# Side-chain changes at the interface between an antibody Fv and a HigA antidote protein

The surface covered by the binder was a largely helical patch, edged by loops, on which aromatic and aliphatic side chains lay among charged ones. It belonged to a HigA-family addiction module antidote protein from Bacillota. All structures and binding outcomes described here were predicted by computation, and none was measured.

Target sequence: MDKSTNAVAYAPGYYIRDILTILNISYNDFAQKMDMNLDEVTQLILGECELNEEIAKKLEAFFHVEASRWLTLEKQYRMTKK

Starting Fv: VH: QVQLQESGPGLVKPSETLSLTCTVSGFSVSDYVLHWVRQAPGKGLEWLGVINPGGLTAYNTPFTSRLTISVDTSKNQFSLKLSSVTAADTAVYYCARADFALLTHWGQGTLVTVSS VL: EIVLTQSPDFQSVTPKEKVTITCRASQSIVVFLHWYQQKPDQSPKLLIKHASTLQSGIPSRFSGSGSGTDFTLTINSLEAEDAATYYCQQEDSVPFTFGQGTKLEIK

Backbone model:
């Protein structure tokens, strides 16, 4: 038994994929709506780039989830990745 | 060690409901995205559906009216129910744990035969 | 729904040879394409994730490439244990479809 059990800290891209599935939006459509190229979207989804305030504001506008919540998820993810 | 094991009746009569349970160990069903996939004898893999930690489901189009995927967190299990079965539903059924849709851990599979 | 078409359906191959299997998607799936190996009477096993990333514990003779609609699984210097059926799967949109499979047999 893992005595130091932490809640699994998923990259923000994990939650983005959940929402895209609910809304039936492809990654190509997401990239277009986010004004991001496909490489940038891929890195965001896979947690290979930093989710910054600019991206967080785009996510808020698109998904109606506060930018501060996206930034909190990013911080939590980066802390577990260390 | 992560393990998944399917269980349920191996024989189901036409028009009845196919009911399977996946018992897992090494992780909590409430923490991962979970899938069901099937494979008719001699055929390829067919994706059936998914359930996420929040209980949201998505099903392959032909199954939207017949398929239910659910989780029992107290037993650390998730299940599949497929109603109104026909011979076409004869298959090996797999449960799987995923990184979203990437199926990283699979059960051994269980054959369900639909026959009179 | 995104259709994945694999080629060939079947290939008989000699050990030590290079094998190439293709998967074509009916629309762009960027790099969200995964490869699985299934040996007779076994569950599928993940080989390659996100088009080109080798899963931990998989031999380096396996590699993947491609993006958009055209993807390739390559087995360099085939071994007898690689006799199996290979499936691609897309993660772009629900339903998360599989290709029809490519069966490799060893001569």
């Amino acid at each position: 038994m893992d005595k130091s059990t932490n809640a699994v800290a998923y990259a923000p891209g994990y939650y983005i994929r959940d929402i895209l599935t609910i809304l039936n939006i492809s990654y190509n459509d997401f990239a277009q709506k986010m004004d991001m190229n496909l490489d940038e979207v891929t890195q965001l989804i896979l947690g290979e780039c930093e989710l910054n305030e600019e991206i967080a504001k785009k996510l808020e506008a698109f998904f109606h989830v506060e930018a501060s919540r996206w930034l909190t998820l990013e911080k939590q993810y980066r802390m577990t990745k260390k | 060690q992560v393990q998944l094991q399917e269980s349920g009746p191996g024989l189901v009569k036409p028009s009845e409901t196919l009911s399977l349970t996946c018992t897992v160990s090494g992780f909590s069903v409430s923490d991962y995205v979970l899938h069901w996939v099937r494979q008719a004898p001699g055929k390829g893999l067919e994706w059936l559906g998914v359930i996420n930690p929040g209980g949201l489901t998505a099903y392959n189009t032909p199954f939207t009216s017949r398929l239910t995927i659910s989780v029992d967190t107290s037993k650390n299990q998730f299940s599949l129910k497929l109603s109104s079965v026909t011979a076409a539903d004869t298959a090996v059924y797999y449960c799987a744990r995923a990184d979203f849709a990437l199926l990283t851990h699979w059960g051994q599979g269980t054959l369900v035969t639909v026959s009179s | 729904e995104i259709v994945l078409t694999q080629s060939p359906d079947f290939q008989s191959v000699t050990p030590k040879e290079k094998v190439t299997i293709t998967c074509r998607a009916s629309q762009s799936i960027v790099v969200f394409l995964h490869w699985y190996q299934q040996k007779p009477d076994q569950s599928p096993k993940l080989l390659i994730k996100h088009a080109s990333t080798l899963q931990s514990g998989i031999p380096s003779r396996f590699s993947g490439s491609g993006s958009g609609t055209d993807f390739t699984l390559t087995i360099n210097s085939l071994e007898a244990e690689d006799a199996a059926t290979y499936y691609c799967q897309q993660e772009d949109s629900v339903p998360f479809t599989f290709g029809q499979g490519t069966k490799l047999e060893i001569k």

Binder residues carry the prefix H: (heavy chain) or L: (light chain), and unprefixed residues belong to the target. Numbering is sequential along each chain and follows no antibody scheme. Each variant was made from, and compared with, the best design so far, termed the incumbent.

## Variant 1

The changes L:p.Val30Ser/L:p.Phe96Trp replaced a valine resting against Leu38 and a phenylalanine that only grazed Thr21. For binding to the target, the pair was predicted to be beneficial, and it was carried forward.

L:Ser30 kept the Leu38 contact and added a hydrogen bond to Thr42, while the larger L:Trp96 packed against Thr21. Either could have helped. The pose also shifted, bringing H:Phe100 onto Tyr10 and Tyr14 and breaking the salt bridge between H:Asp99 and Arg17.

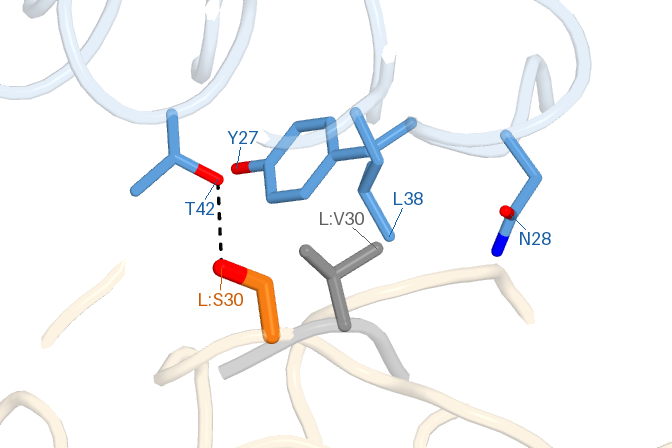
L:p.Val30Ser, with the old side chain in gray, the new in orange, and target residues Tyr27, Asn28, Leu38 and Thr42 in blue. Dashes in these pictures mark polar contacts in a single prediction; the text follows the consensus of the predictions, so the two can differ.

## Variant 2

In H:p.Thr57Ile/L:p.Glu91Asp, the outgoing threonine had brushed Ile22, whereas the glutamate had formed a salt bridge with Arg17 and both packed against and hydrogen-bonded to Tyr27. Judged against the incumbent, this variant's predicted hold was far looser.

No reliable pose emerged. Aspartate keeps the charge but is one methylene shorter, so it may have been unable to reach both partners.

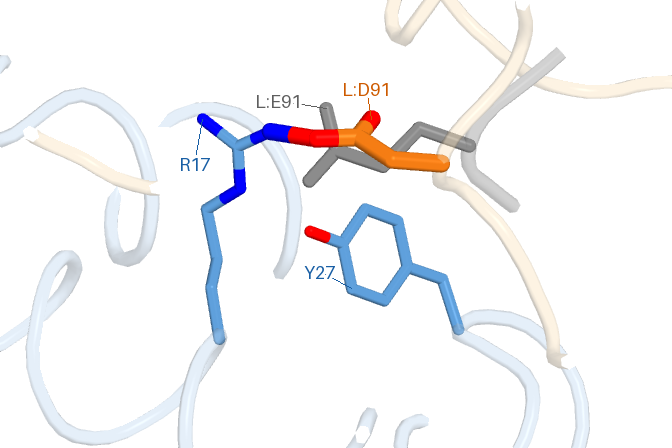
L:p.Glu91Asp beside Arg17 and Tyr27.

## Variant 3

The pair H:p.Ala101His/L:p.Glu91Val altered an alanine lying against Arg17 and the glutamate that linked Arg17 with Tyr27. For this binder, the computed association was strongly disfavored relative to the incumbent.

The Fv could not be placed with confidence. Valine cannot form a salt bridge and histidine needs more room than alanine, so either change might have disturbed the surroundings of Arg17.

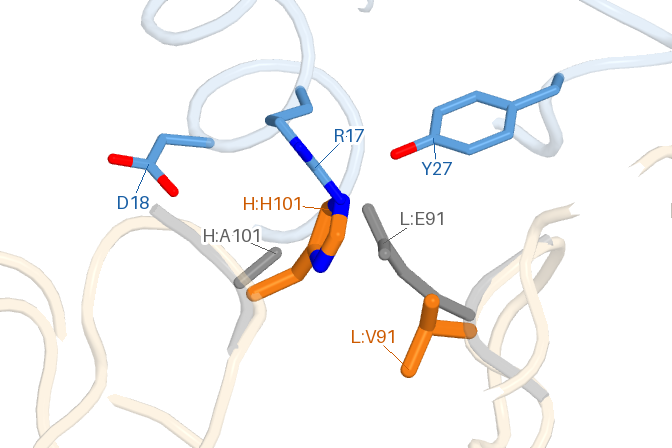
H:p.Ala101His/L:p.Glu91Val laid onto the earlier pose, with Arg17, Asp18 and Tyr27.

## Variant 4

With H:p.Ala101Thr/L:p.Asp92Tyr, the alanine against Arg17 was exchanged along with an aspartate that hydrogen-bonded to Asn28 and, backbone to backbone, to Tyr27. The combination was predicted to be highly detrimental to binding.

The modelled complex was too uncertain to supply contacts. Both replacements added bulk, which made crowding a possible cause.

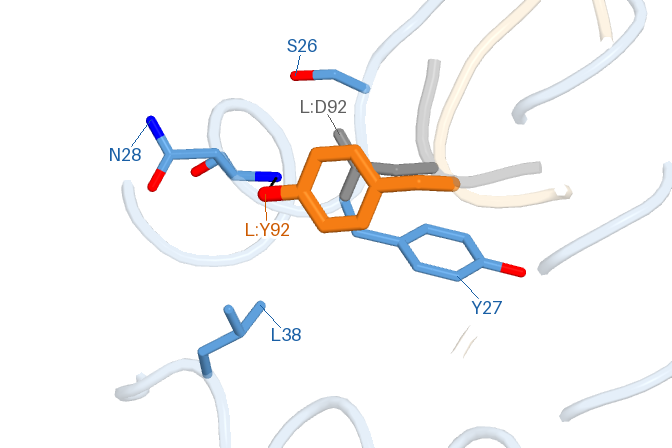
L:p.Asp92Tyr near Ser26, Tyr27, Asn28 and Leu38.

## Variant 5

The changes L:p.Phe32Arg/L:p.Glu91Asp removed a ring seated among Tyr27, Thr42, Ile45 and Leu46 and shortened the acid that engaged Arg17 and Tyr27. The modelled hold was much looser than the incumbent's.

No dependable arrangement was found. Placing a charge on a mostly nonpolar patch is generally costly, and this may have compounded the shorter reach of L:Asp91.

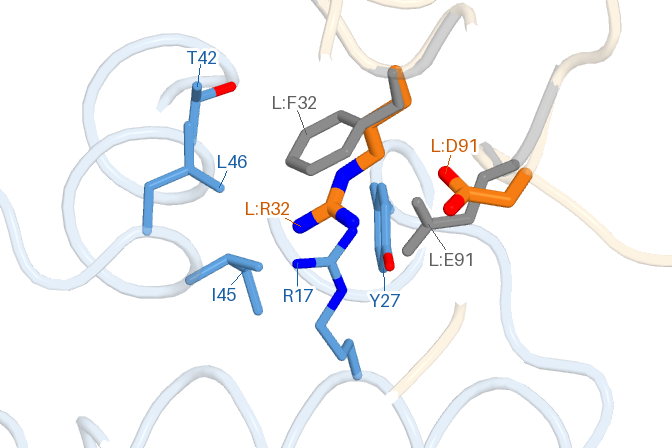
L:p.Phe32Arg/L:p.Glu91Asp laid onto the earlier pose, with Arg17, Tyr27, Thr42, Ile45 and Leu46.

## Variant 6

In H:p.Leu56Trp/L:p.Ser93Arg, the original leucine had leaned on Ile22 and the serine on Ser26. Association was predicted to be heavily disfavored relative to the incumbent.

The binder's position was unresolved, so contacts offered no explanation. One or both of the larger side chains may have lacked room.

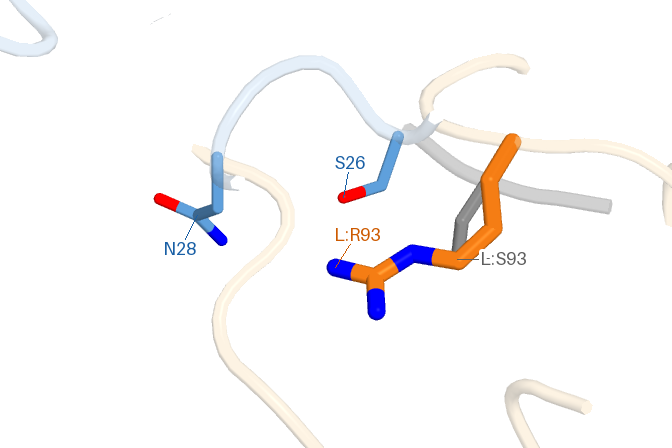
L:p.Ser93Arg beside Ser26 and Asn28.

## Variant 7

Within CDR-H2, H:p.Asn52Ser/H:p.Ala58Asn replaced an asparagine packed against Ile22 and an alanine at the fringe of Thr21 and Ile22. The changes were computed to benefit binding, and this variant became the incumbent.

H:Ser52 still met Ile22, while H:Asn58 hydrogen-bonded to the Thr21 backbone and lay against Asn24. Nearby, H:Val33 gained contact with Asp18, and H:Val50 with Ile22. The smaller serine may have let the heavy chain settle closer as the new amide supplied a polar anchor, although the two effects were not separated.

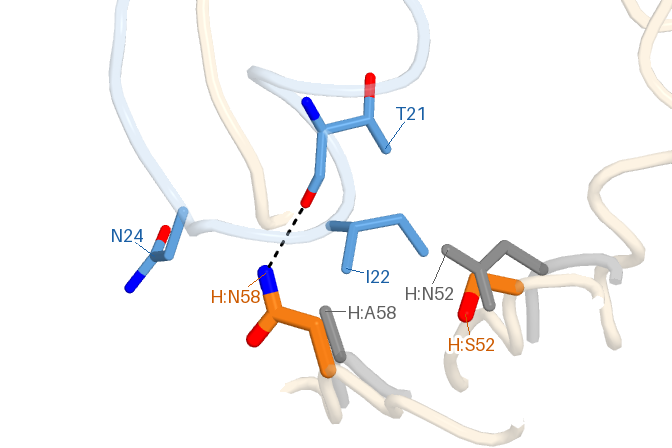
H:p.Asn52Ser/H:p.Ala58Asn with Thr21, Ile22 and Asn24.

## Variant 8

The pair H:p.Asp31Gln/H:p.Asn58Phe exchanged an aspartate that skimmed Met1 and Asp2 and the asparagine that engaged Thr21 and Asn24. Against the incumbent, the expected hold on the target was far looser.

H:Gln31 made no lasting contact. H:Phe58 stayed against Asn24, but its ring could not hydrogen-bond to the Thr21 backbone, a plausible source of the decline.

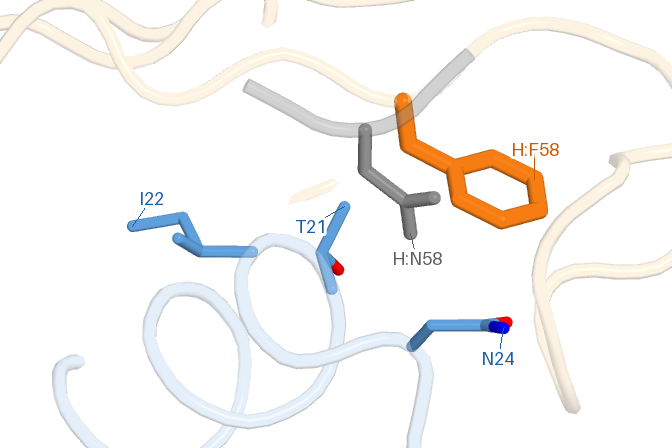
H:p.Asn58Phe with Thr21, Ile22 and Asn24.

## Variant 9

The changes H:p.Val33Ser/L:p.Ser30Gly trimmed a valine lying on Asp18 and a serine that touched Leu38 and hydrogen-bonded to Thr42. For this binder, predicted association was strongly disfavored.

H:Ser33 and L:Gly30 scarcely reached Asp18 and Leu38, respectively, and the Thr42 bond disappeared. H:Asn58 moved from Asn24 toward Ile22, and H:Ala101 lost a backbone hydrogen bond to Asp18. The smaller residues probably left the interface underfilled.

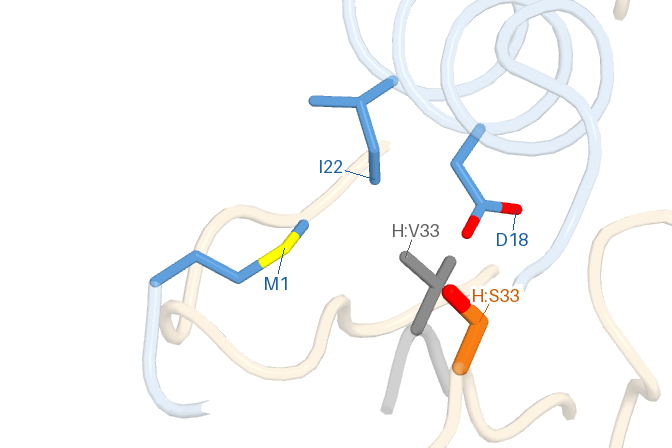
H:p.Val33Ser near Met1, Asp18 and Ile22.

## Variant 10

In H:p.Phe100Gln/L:p.Val94Leu, the outgoing phenylalanine had nestled among Met1, Lys3, Tyr10, Tyr14 and Tyr15, with a backbone hydrogen bond to Arg17. The valine had covered Thr21 and Asn24. The predicted effect on binding was severely detrimental.

H:Gln100 retained only Tyr14 and the Arg17 bond. L:Leu94 kept its contacts and added a backbone hydrogen bond to Asn24, but H:Asn58 let go of Thr21 and Asn24, and H:Ala101 of Asp18. Loss of aromatic packing among the tyrosines was a likely contributor.

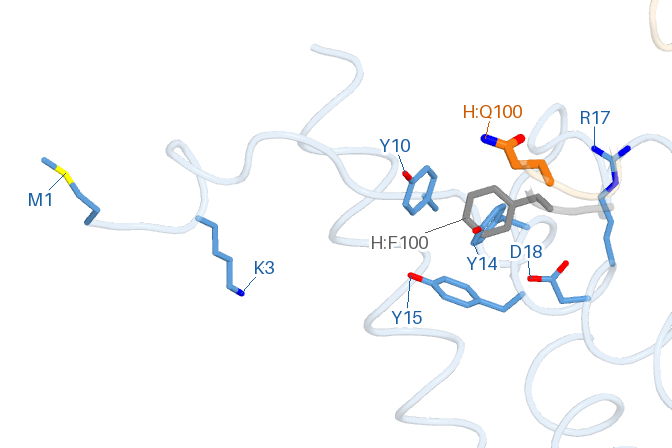
H:p.Phe100Gln among target residues including Tyr10, Tyr14, Tyr15 and Arg17.

## Variant 11

Both residues replaced in H:p.Ser52Leu/H:p.Leu56Phe had rested against Ile22. Compared with the incumbent, the variant had a much looser computed hold.

The new side chains still touched Ile22, and H:Leu52 also reached Asp18. However, H:Val33 parted from Asp18, H:Val50 from Ile22 and H:Asn58 from Asn24, suggesting that the added bulk propped neighboring residues away from the target.

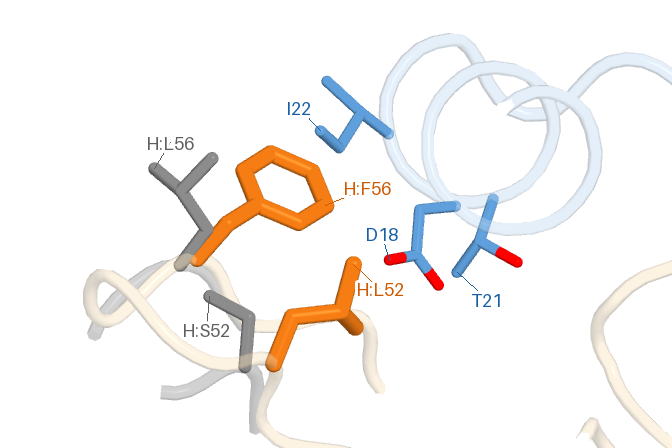
H:p.Ser52Leu/H:p.Leu56Phe with Asp18, Thr21 and Ile22, the old binder laid onto the new pose.

## Variant 12

The pair H:p.Val33Tyr/L:p.Glu91Asp changed the valine on Asp18 and the glutamate spanning Arg17 and Tyr27. Modelled association was greatly disfavored relative to the incumbent.

L:Asp91 preserved the salt bridge but lost Tyr27, consistent with a need for glutamate's length. H:Tyr33 contacted Asp18 and Ile22, while H:Val50 lost Ile22, so the tyrosine may have shared responsibility. A new backbone hydrogen bond from H:Phe100 to Asp18 evidently did not compensate.

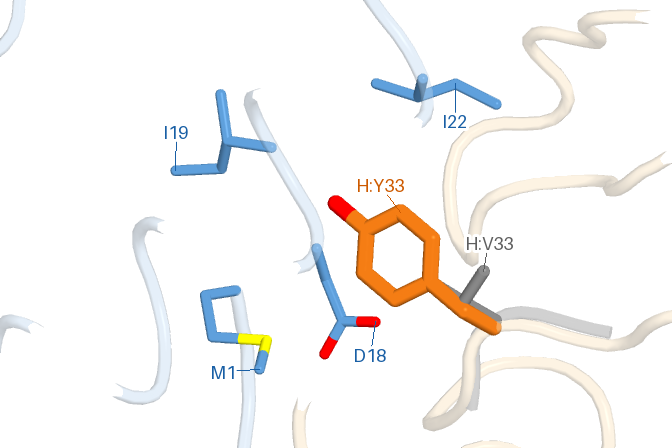
H:p.Val33Tyr near Met1, Asp18, Ile19 and Ile22.

## Variant 13

With H:p.Ile51Met/H:p.Phe100Ile, an isoleucine in marginal contact with Ile22 was replaced together with the ring set among the target's N-terminal residues and tyrosines. For binding, the changes were predicted to be very detrimental.

H:Met51 remained peripheral, and H:Asn58 gained contact with Ile22. H:Ile100 kept Tyr10 and Tyr14 but lost Met1, Lys3, Tyr15 and the Arg17 bond. Hydrophobicity alone seemed a poor substitute for a broad, flat ring.

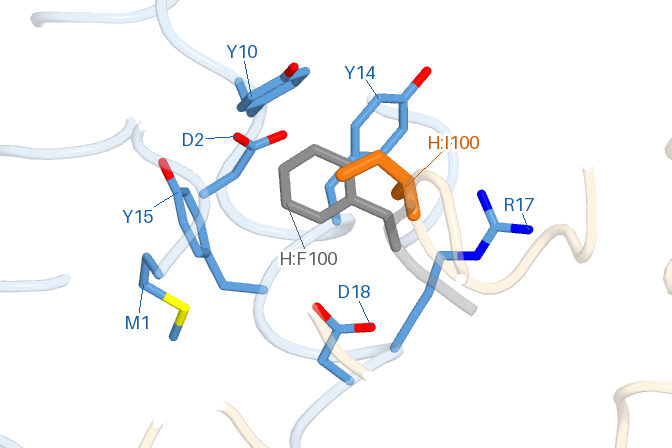
H:p.Phe100Ile among target residues including Tyr10, Tyr14, Tyr15 and Arg17.

## Variant 14

The changes L:p.Phe32Gln/L:p.Glu91Phe made the ring on Tyr27, Thr42 and Ile45 an amide, and the acid serving Arg17 and Tyr27 a ring. The predicted hold was far looser than that of the incumbent.

The Fv adopted a different pose, with L:Gln32 hydrogen-bonding to Tyr14 and Asp18 and L:Phe91 lying against Asp18. Exchanging polar and nonpolar character at these positions probably removed their match to the original site.

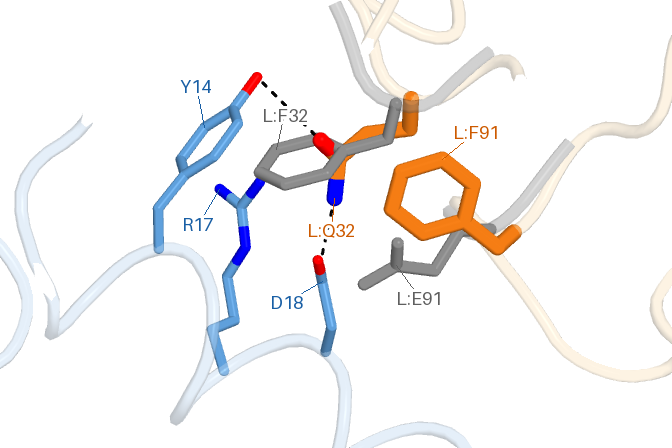
L:p.Phe32Gln/L:p.Glu91Phe with Tyr14, Arg17 and Asp18, the old binder laid onto the new pose.

## Variant 15

In H:p.Asn58Gln/L:p.Asp92Ala, the asparagine had bonded to the Thr21 backbone and touched Asn24, while the aspartate had bonded to Asn28 and the Tyr27 backbone. Association was predicted to be favored over the incumbent, and both changes were retained.

The longer H:Gln58 hydrogen-bonded to the Ile22 backbone and packed against Ile22 and Asn24. L:Ala92 kept the main-chain bond, which requires no side-chain donor or acceptor, and packed against Tyr27. The added packing at either site may have outweighed the loss of the Asn28 bond and of the contact between L:Ser93 and Ser26.

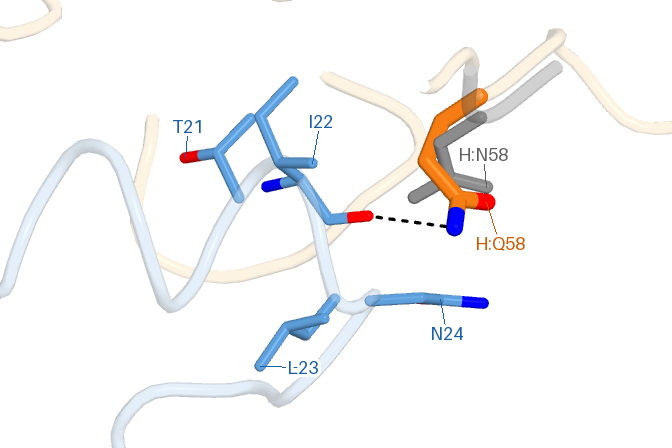
H:p.Asn58Gln with Thr21, Ile22, Leu23 and Asn24.

## Variant 16

The pair L:p.Ile29Leu/L:p.His34Tyr altered residues in glancing contact with Leu38 and Arg17, respectively. Its computed effect on binding was strongly detrimental.

L:Tyr34 gained a hydrogen bond to Arg17, and L:Leu29 had no persistent partner. Meanwhile, L:Ser28 lost its backbone bond to Asn28 and L:Ala92 its packing against Tyr27. These modest differences did not readily explain so large a decline.

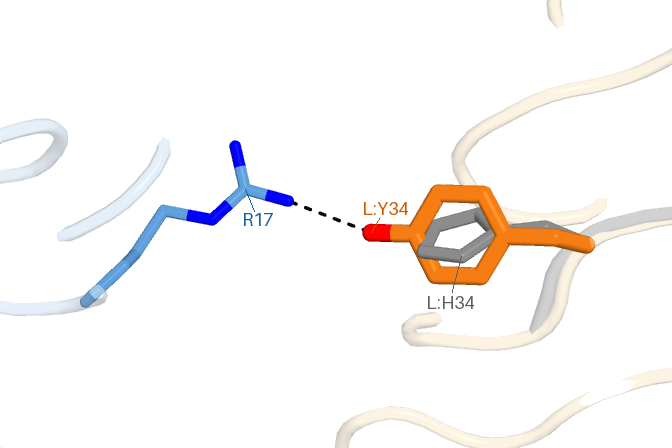
L:p.His34Tyr beside Arg17.

## Variant 17

The changes L:p.Ile29Thr/L:p.Ala92Pro replaced the isoleucine bordering Leu38 and the alanine held against Tyr27. The predicted hold was neither appreciably firmer nor looser, and the incumbent stayed.

L:Pro92 reproduced alanine's contacts, L:Thr29 made no stable contact, and L:Phe32 gained packing against Arg17. The bond between L:Ser28 and Asn28 was again lost, suggesting that its loss alone had not caused the decline in variant 16.

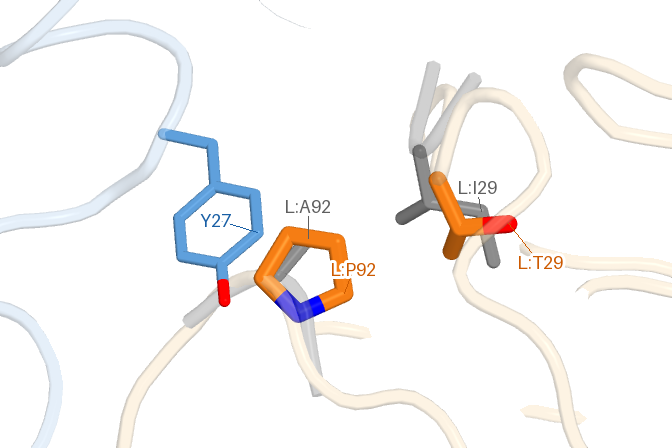
L:p.Ile29Thr/L:p.Ala92Pro near Tyr27.

## The resulting design and the target's preferences

The best design overall was variant 15, which combined L:p.Val30Ser/L:p.Asp92Ala/L:p.Phe96Trp with H:p.Asn52Ser/H:p.Ala58Gln. It was predicted to bind far better than the starting Fv, and its interface was modelled with confidence.

Final Fv: VH: QVQLQESGPGLVKPSETLSLTCTVSGFSVSDYVLHWVRQAPGKGLEWLGVISPGGLTQYNTPFTSRLTISVDTSKNQFSLKLSSVTAADTAVYYCARADFALLTHWGQGTLVTVSS VL: EIVLTQSPDFQSVTPKEKVTITCRASQSISVFLHWYQQKPDQSPKLLIKHASTLQSGIPSRFSGSGSGTDFTLTINSLEAEDAATYYCQQEASVPWTFGQGTKLEIK

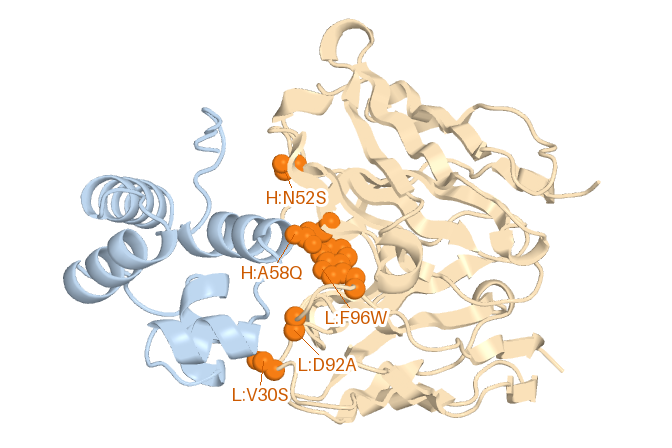
The final complex, with the target in pale blue, the binder in pale orange and side chains that differ from the start as orange spheres.

Because all changes came in pairs, preferences at single positions remained inferences. In the light chain, the predictions favored L:Glu91, an acid long enough to engage both Arg17 and Tyr27, and the nonpolar ring of L:Phe32 over Tyr27, Thr42, Ile45 and Leu46. Around these, they favored a small hydroxyl side chain at L:Ser30 for Thr42, a broad ring at L:Trp96 for Thr21, and a compact residue such as L:Ala92 or L:Pro92 against Tyr27.

In the heavy chain, the predictions favored an aromatic H:Phe100 among Tyr10, Tyr14 and Tyr15, and a small H:Ala101 beside Arg17. The region around Asp18 and Ile22 was best served by the modest side chains of H:Val33, H:Ser52 and H:Leu56, with the amide of H:Gln58 reaching the target backbone.

The predictions disfavored variants that shortened or neutralized L:Glu91, removed the ring of L:Phe32 or H:Phe100, or stripped the hydrogen-bonding group from L:30 or H:58. They likewise disfavored added bulk at H:33, H:52, H:56, H:101 and L:34, even where the larger residue made a new contact of its own.